A leucine sits just past a pair of aspartates on our target, a bacterial DUF1810 domain-containing protein, offering a greasy foothold beside negative charge. The starting design, an 82-residue minibinder, meets this leucine and the surrounding surface with its second and third helices.

Target sequence: MSDRLDRFVEAQDPVIDRALEELRAGRKQSHWMWFVFPHIAGLGRSPMAQKYALASLDEARAYLAHPILGPRLHEATEAVLIHCDQNGRPNRSIHEIFGSPDDLKFHSSMTLFHKAAPDDLLFAQALDAFFDGVEDEETLKRL

Starting binder: MIEEEIERFFEEIFREGEEFMKKRPSRESIHEFLREVDRRFYEEFSSKAGGDEALARLIRKIFFRHRLRLLRLLERLLEEQQ

This is the structural model for those sequences.
């Protein structure tokens, strides 16, 4: 697989434990969104947005198959989902967890990975719980 | 009825999860277990919804209810082992 995915591992290594703690607590407080919840290329213009964008569904699939990145994305997504009751209703909104605009970035990321791996129901769960099952149109346009 | 079928699926999964946790698995192994549960569920239920979006959403809703209970069980058992 491409060494380009190593950039995500390197960015995550110093902060992933803190990121997971913030997510489990229900409030993002530090800066890690771009490389913990990646989205499709073309959504942002900043150097960070461009550096940590995924180019295609194929790269998103490679990300999920990565022995470090896949488990980390699943754990991070599960840490968001614990803020739902047993009926799948959030007791904390996605805006309360991520703030703006990171709530939109989460939507984009869950849409990308759902399309990349429809048999991995975790991302569909996130869309159902926090976005009424609605996919991010800006992401869909770029697939 | 689809809901009863999903309940039976998860009754078996909960038994598997409890036995799995007796082996004191790593967090990575627990993640792999959950991924495998999700894959098995998709193959048995979600893939068969066809283009019926209302059925697909119902299946995911029932799935999520049990899946969250499973996640919370595994996390509780992991904490008890630490």
């Amino acid at each position: 697989m491409s060494d380009r995915l190593d950039r995500f591992v390197e960015a995550q290594d110093p902060v992933i434990d803190r990121a997971l703690e913030e997510l489990r607590a229900g409030r993002k407080q530090s800066h890690w969104m771009w490389f913990v919840f990646p989205h499709i290329a073309g959504l942002g213009r900043s150097p960070m947005a461009q550096k940590y964008a995924l180019a295609s569904l194929d790269e998103a699939r490679a990300y999920l198959a990565h022995p470090i990145l896949g488990p980390r994305l699943h754990e991070a997504t599960e840490a968001v989902l614990i803020h739902c009751d047993q009926n799948g209703r959030p007791n904390r909104s996605i805006h309360e967890i991520f703030g703006s605009p990171d709530d939109l970035k989460f939507h984009s990321s869950m849409t990308l990975f759902h399309k990349a791996a429809p048999d991995d129901l975790l991302f569909a769960q996130a869309l159902d719980a926090f976005f009424d099952g609605v996919e991010d149109e800006e992401t869909l346009k770029r697939l | 009825m689809i809901e009863e079928e999903i309940e039976r699926f998860f009754e078996e999964i909960f038994r598997e999860g409890e036995e799995f946790m007796k082996k004191r698995p790593s967090r990575e192994s627990i993640h792999e277990f959950l991924r495998e549960v999700d894959r098995r569920f998709y193959e048995e239920f979600s893939s068969k919804a066809g283009g019926d979006e209302a059925l697909a959403r119902l299946i995911r809703k029932i799935f999520f209810r049990h899946r969250l209970r499973l996640l919370r069980l595994l996390e509780r058992l992991l904490e008890e082992q630490q």

None of these binders has been made or tested, so every structure and outcome is a computed prediction. Substitutions are always in the binder, and each mutant is compared with the parent sequence, meaning the best design so far.

Q: How does R27F fare against the parent sequence?

A: It is predicted to fare worse. Binder Arg27, on helix 2, forms a salt bridge with target Glu75, despite lying near the target's positive Arg24. Phenylalanine cannot keep that bridge, which may be why the mutant finds no reliable pose.

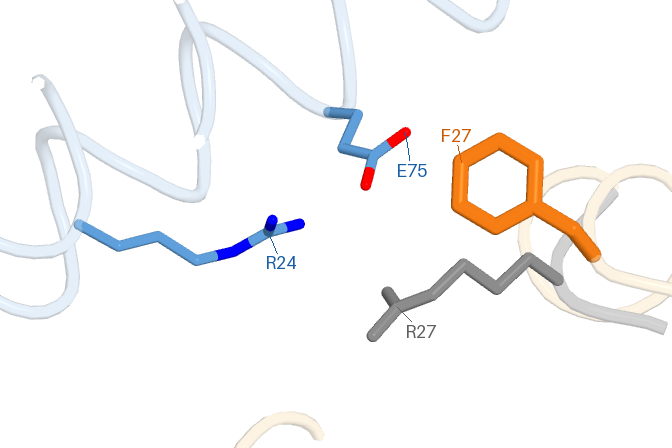
R27F beside target Arg24 and Glu75, with the old side chain gray, the new one orange and target residues blue. Only one of the repeated predictions is pictured each time, with dashes for its possible hydrogen bonds; the description keeps to bonds found in a majority of the models.

Q: How does F64Y stack up on binding?

A: Far behind, as modelled. Binder Phe64, on helix 3, nestles against target Leu81, Cys84, Gly88 and Gln125. Tyrosine adds only a hydroxyl, yet docking becomes uncertain, suggesting little tolerance for extra length or polarity.

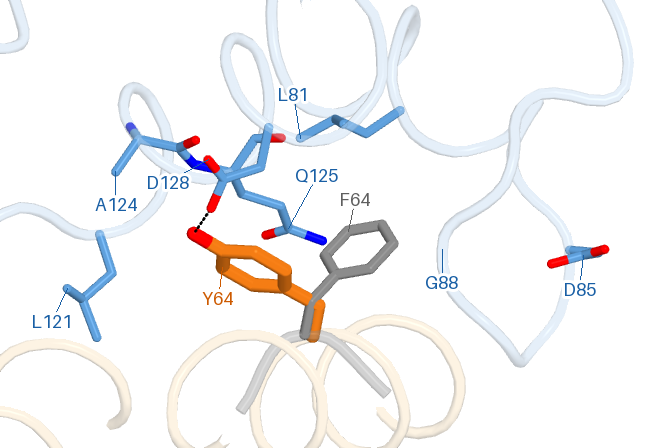
F64Y among target Leu81, Gly88, Leu121 and Gln125.

Q: Is R27E predicted to be the better binder?

A: No, far worse. Reversing the charge would turn attraction to target Glu75 into repulsion, and any pull toward target Arg24 apparently fails to compensate. No convincing complex emerges.

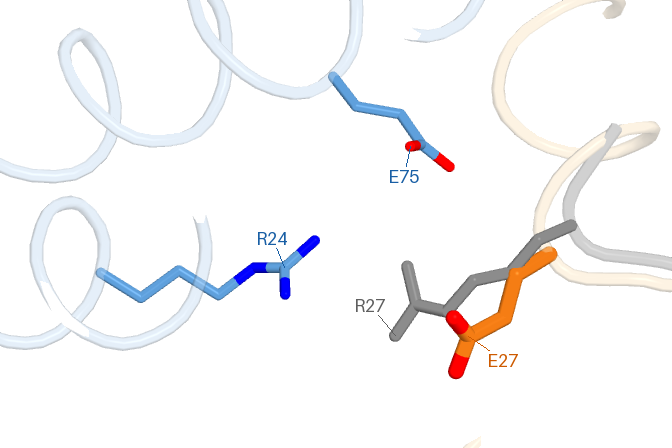
R27E near target Arg24 and Glu75.

Q: Does H31D improve on the parent sequence?

A: No, predicted binding declines sharply. Binder His31, on helix 2, rests against target Pro71 and His74, hydrogen bonding to the latter. The mutant has no dependable pose, and a short, negative aspartate probably suits this glutamate-bearing target helix poorly.

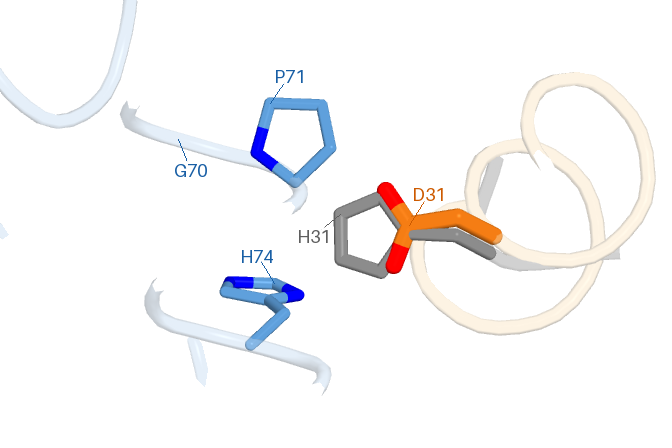
H31D with target Gly70, Pro71 and His74.

Q: Weaker or stronger: the binder with R39K?

A: Neither, by prediction. Binder Arg39, on helix 2, has no lasting target contact, and lysine keeps the charge while only grazing target Asp119. The parent sequence stays.

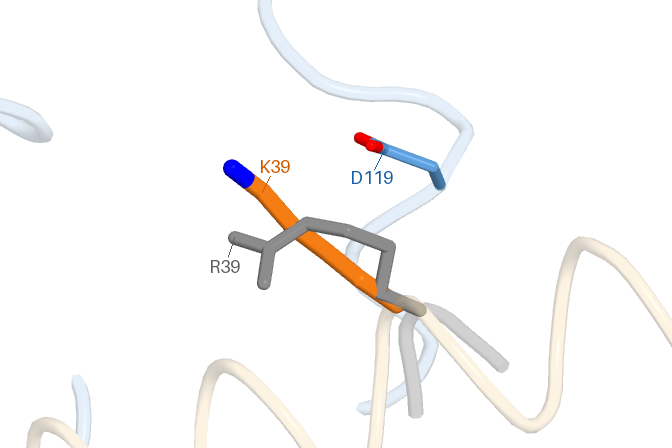
R39K near target Asp119.

Q: How does the F64H mutant fare?

A: Far worse, in the prediction. Histidine keeps a ring, but the binder loses its clear placement. A smaller, more polar ring is likely a poor stand-in for phenylalanine against target Leu81 and Cys84.

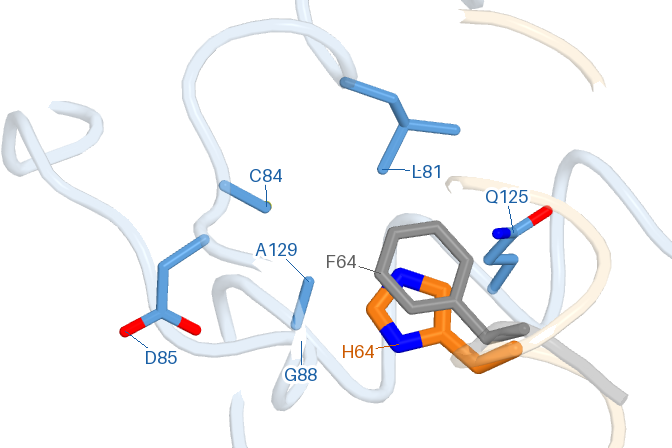
F64H among target Leu81, Cys84, Gly88 and Gln125.

Q: Where does D38V/Y42H stand against the parent sequence?

A: Far behind in computed binding. On helix 2, valine removes a negative charge near target Asp120, while histidine replaces a tyrosine lying against target Asp119 and Leu121. Poorer coverage of that leucine could matter, but with no trustworthy pose and two substitutions, the blame cannot be assigned.

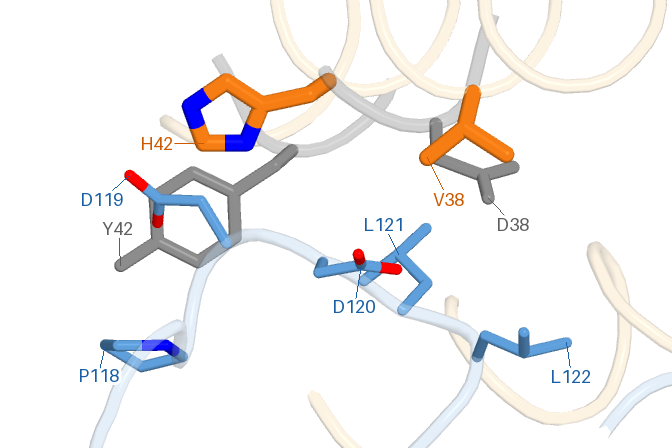
D38V/Y42H near target Asp119, Asp120 and Leu121.

Q: Is L34M expected to bind better?

A: No, comparably, so it is not kept. Leucine and methionine at this helix 2 position both just brush target Glu78. Added contacts elsewhere, including binder Arg35 with target Pro71, bring no clear benefit.

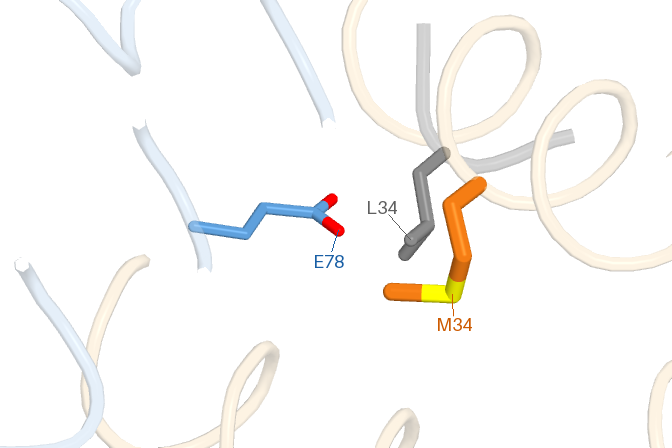
L34M beside target Glu78.

Q: Does binding improve with R39S/F64I?

A: No, it is predicted to fall steeply, leaving no well-defined complex. Binder Arg39 has no steady contact to lose, so suspicion falls on isoleucine, which may not cover target Leu81 and Gly88 as a flat ring does. Neither substitution is tried alone, however.

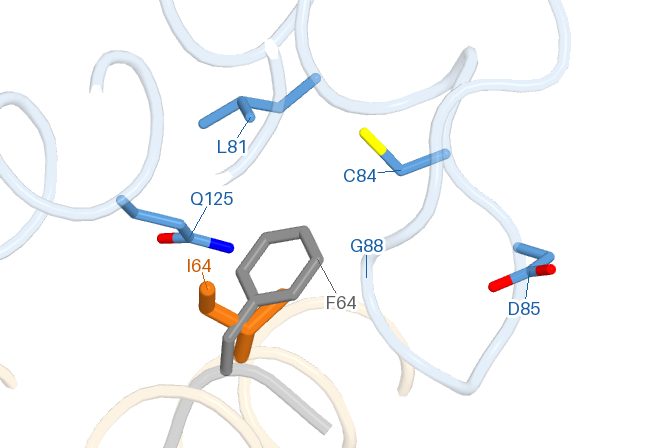
F64I among target Leu81, Cys84, Gly88 and Gln125.

Q: Weaker or stronger with L68I?

A: Stronger, as modelled, and it becomes the parent sequence. Binder Leu68, on helix 3, only skims target Leu81, Cys84 and Asp85, whereas isoleucine settles onto Leu81, Cys84 and Gly88. Branching nearer the backbone seems to fit this patch better. Binder Phe64 gives up Leu81 and Gly88 and now lies against target Ala124, Gln125 and Asp128, while binder Arg57 loses its salt bridge to Asp128.

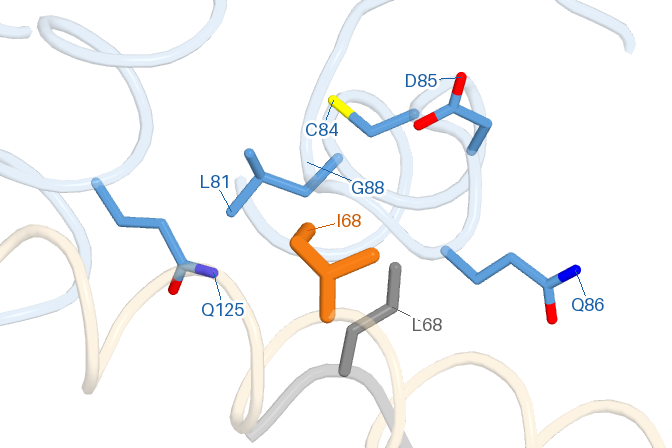
L68I among target Leu81, Cys84, Asp85 and Gly88.

Q: How does R27F fare with Ile68 in place?

A: Far worse, by prediction. Binder Arg27 now leans on target Arg24 and has no bridge to Glu75, yet phenylalanine again leaves the docking unresolved. A lost salt bridge therefore cannot be the whole explanation.

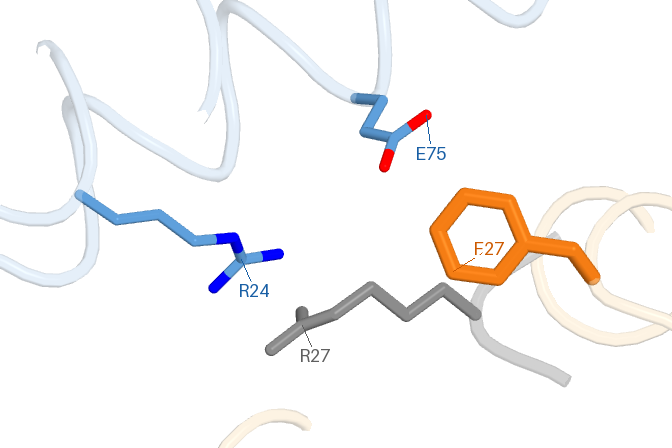
R27F near target Arg24 and Glu75.

Q: How does D38W/F64H stack up?

A: Far behind in predicted binding, with no secure pose. Tryptophan swaps the negative charge near target Asp120 for considerable bulk, and histidine replaces the ring against target Ala124, Gln125 and Asp128. F64H alone hurts the starting design, so it may account for this loss too.

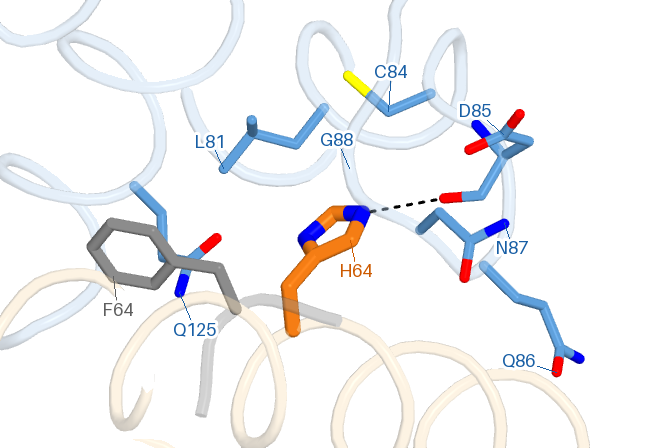
F64H with target Leu81, Cys84, Gly88 and Gln125.

Q: Is F41L predicted to make a better binder?

A: No, a far worse one. Leucine at this helix 2 position still meets target Leu121, as phenylalanine does. Elsewhere, binder Phe64 loses target Ala124, while binder Arg27 regains its bridge to target Glu75. These mixed shifts do not explain so large a drop.

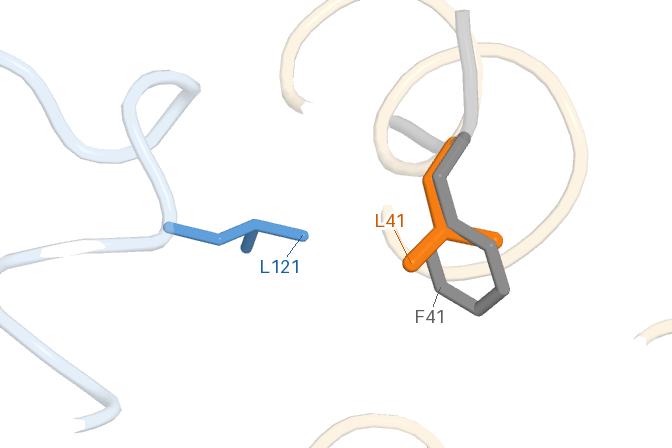
F41L beside target Leu121.

Q: Does R67A/I68K improve binding?

A: No, computed binding declines greatly, and no reliable complex forms. Alanine removes binder Arg67's salt bridge to target Glu78 and its contact with Gln125, while lysine puts a charge where Ile68 meets target Leu81, Cys84 and Gly88. Either could be costly.

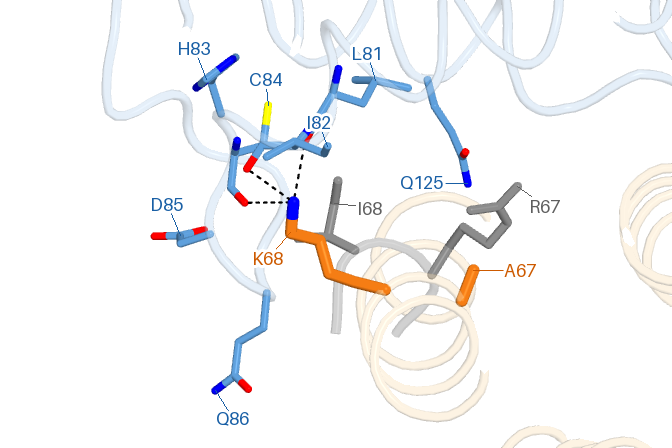
R67A/I68K near target Leu81, Ile82, Cys84 and Gln125.

Q: Weaker or stronger: the H31R mutant?

A: Much weaker, in the prediction. Binder His31 now sits against target Glu75 and Glu78, so a positive charge looks attractive, but arginine leaves the binder's placement uncertain. Its long side chain may simply not fit.

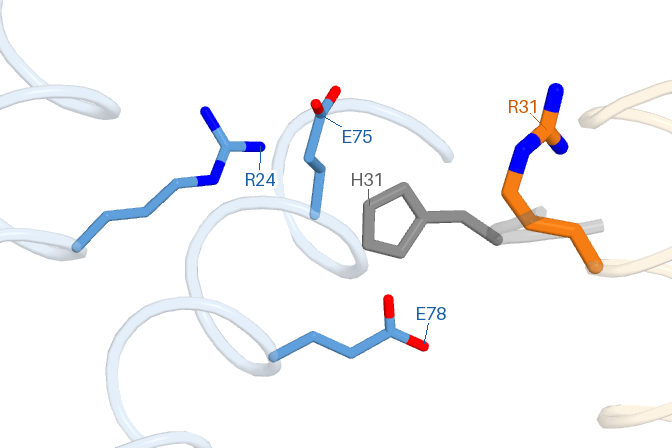
H31R near target Arg24, Glu75 and Glu78.

Q: How does L78W fare against the parent sequence?

A: It is predicted to fare better, and is carried forward. Neither leucine nor tryptophan, near the end of binder helix 3, holds a steady target contact here. Binder Ile68 picks up target Gln86, but the reason for the gain is unclear.

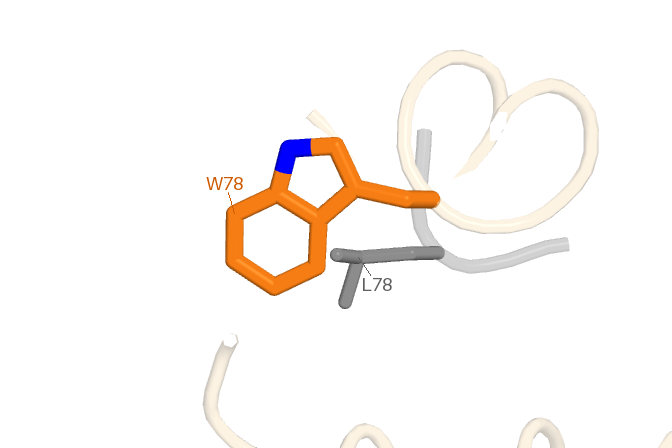
L78W, with no target residue close enough to draw.

Q: Where does Y42L stand on binding?

A: Ahead, as modelled, so it joins the parent sequence. Binder Tyr42 touches and hydrogen bonds to target Asp119. Leucine gives up the bond but contacts both Asp119 and Leu121, while binder Phe41 lets go of Leu121. Nonpolar contact between the leucines may be worth more than that hydrogen bond.

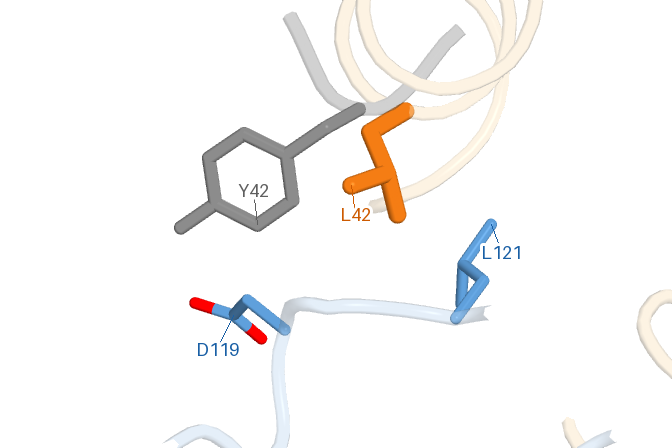
Y42L beside target Asp119 and Leu121.

Q: Is R27F/H31A predicted to be the better binder?

A: Yes, and both substitutions are kept. Where binder Arg27 meets only target Arg24, phenylalanine spreads across Arg24, Glu75, Glu78 and Ala79 without the charge repulsion. Binder Ala31 keeps histidine's contact with target Glu75 but releases Glu78, and binder Glu28 gains a backbone hydrogen bond to that same Glu75. Since R27F alone loses twice, alanine plausibly makes room for the ring, although H31A is never tried by itself.

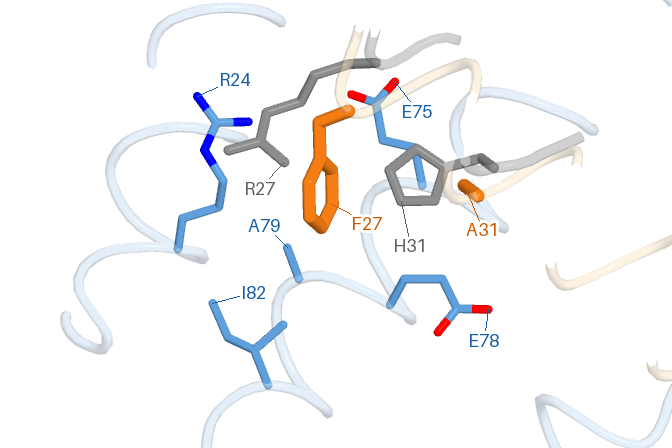
R27F/H31A among target Arg24, Glu75, Glu78, Ala79 and Ile82.

The best design overall carries R27F/H31A/Y42L/L68I/L78W. Its interface is confidently modelled, and it is predicted to bind far better than the starting design.

Final binder: MIEEEIERFFEEIFREGEEFMKKRPSFESIAEFLREVDRRFLEEFSSKAGGDEALARLIRKIFFRHRIRLLRLLERLWEEQQ

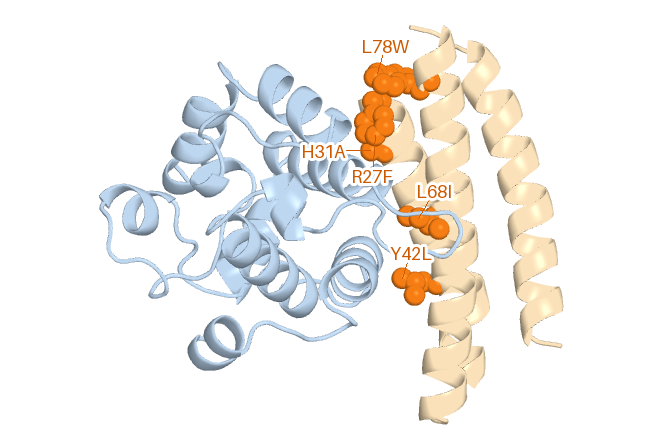
The final complex, with the target pale blue, the binder pale orange and side chains that differ from the start as orange spheres.

So what does this target want? On binder helix 3, the predictions favor phenylalanine at 64, against target Ala124, Gln125 and Asp128, and isoleucine at 68, against target Leu81 and the loop from Cys84 to Gly88. Binder Arg67 supplies a salt bridge to target Glu78, while binder Arg69 and Arg72 hydrogen bond to the loop's backbone. Tryptophan is favored at binder position 78, and in the final complex it reaches target Arg24.

On helix 2, the predictions favor leucine at 42 against target Leu121, and phenylalanine at 27 paired with a small alanine at 31. They also favor keeping binder Phe41, although it ends up without a steady target contact.

The binder changes to avoid, by these predictions, are a polar ring at 64, glutamate at 27, aspartate or arginine at 31, and phenylalanine at 27 while His31 remains. Removing Arg67 while placing a charge at 68 is also strongly disfavored.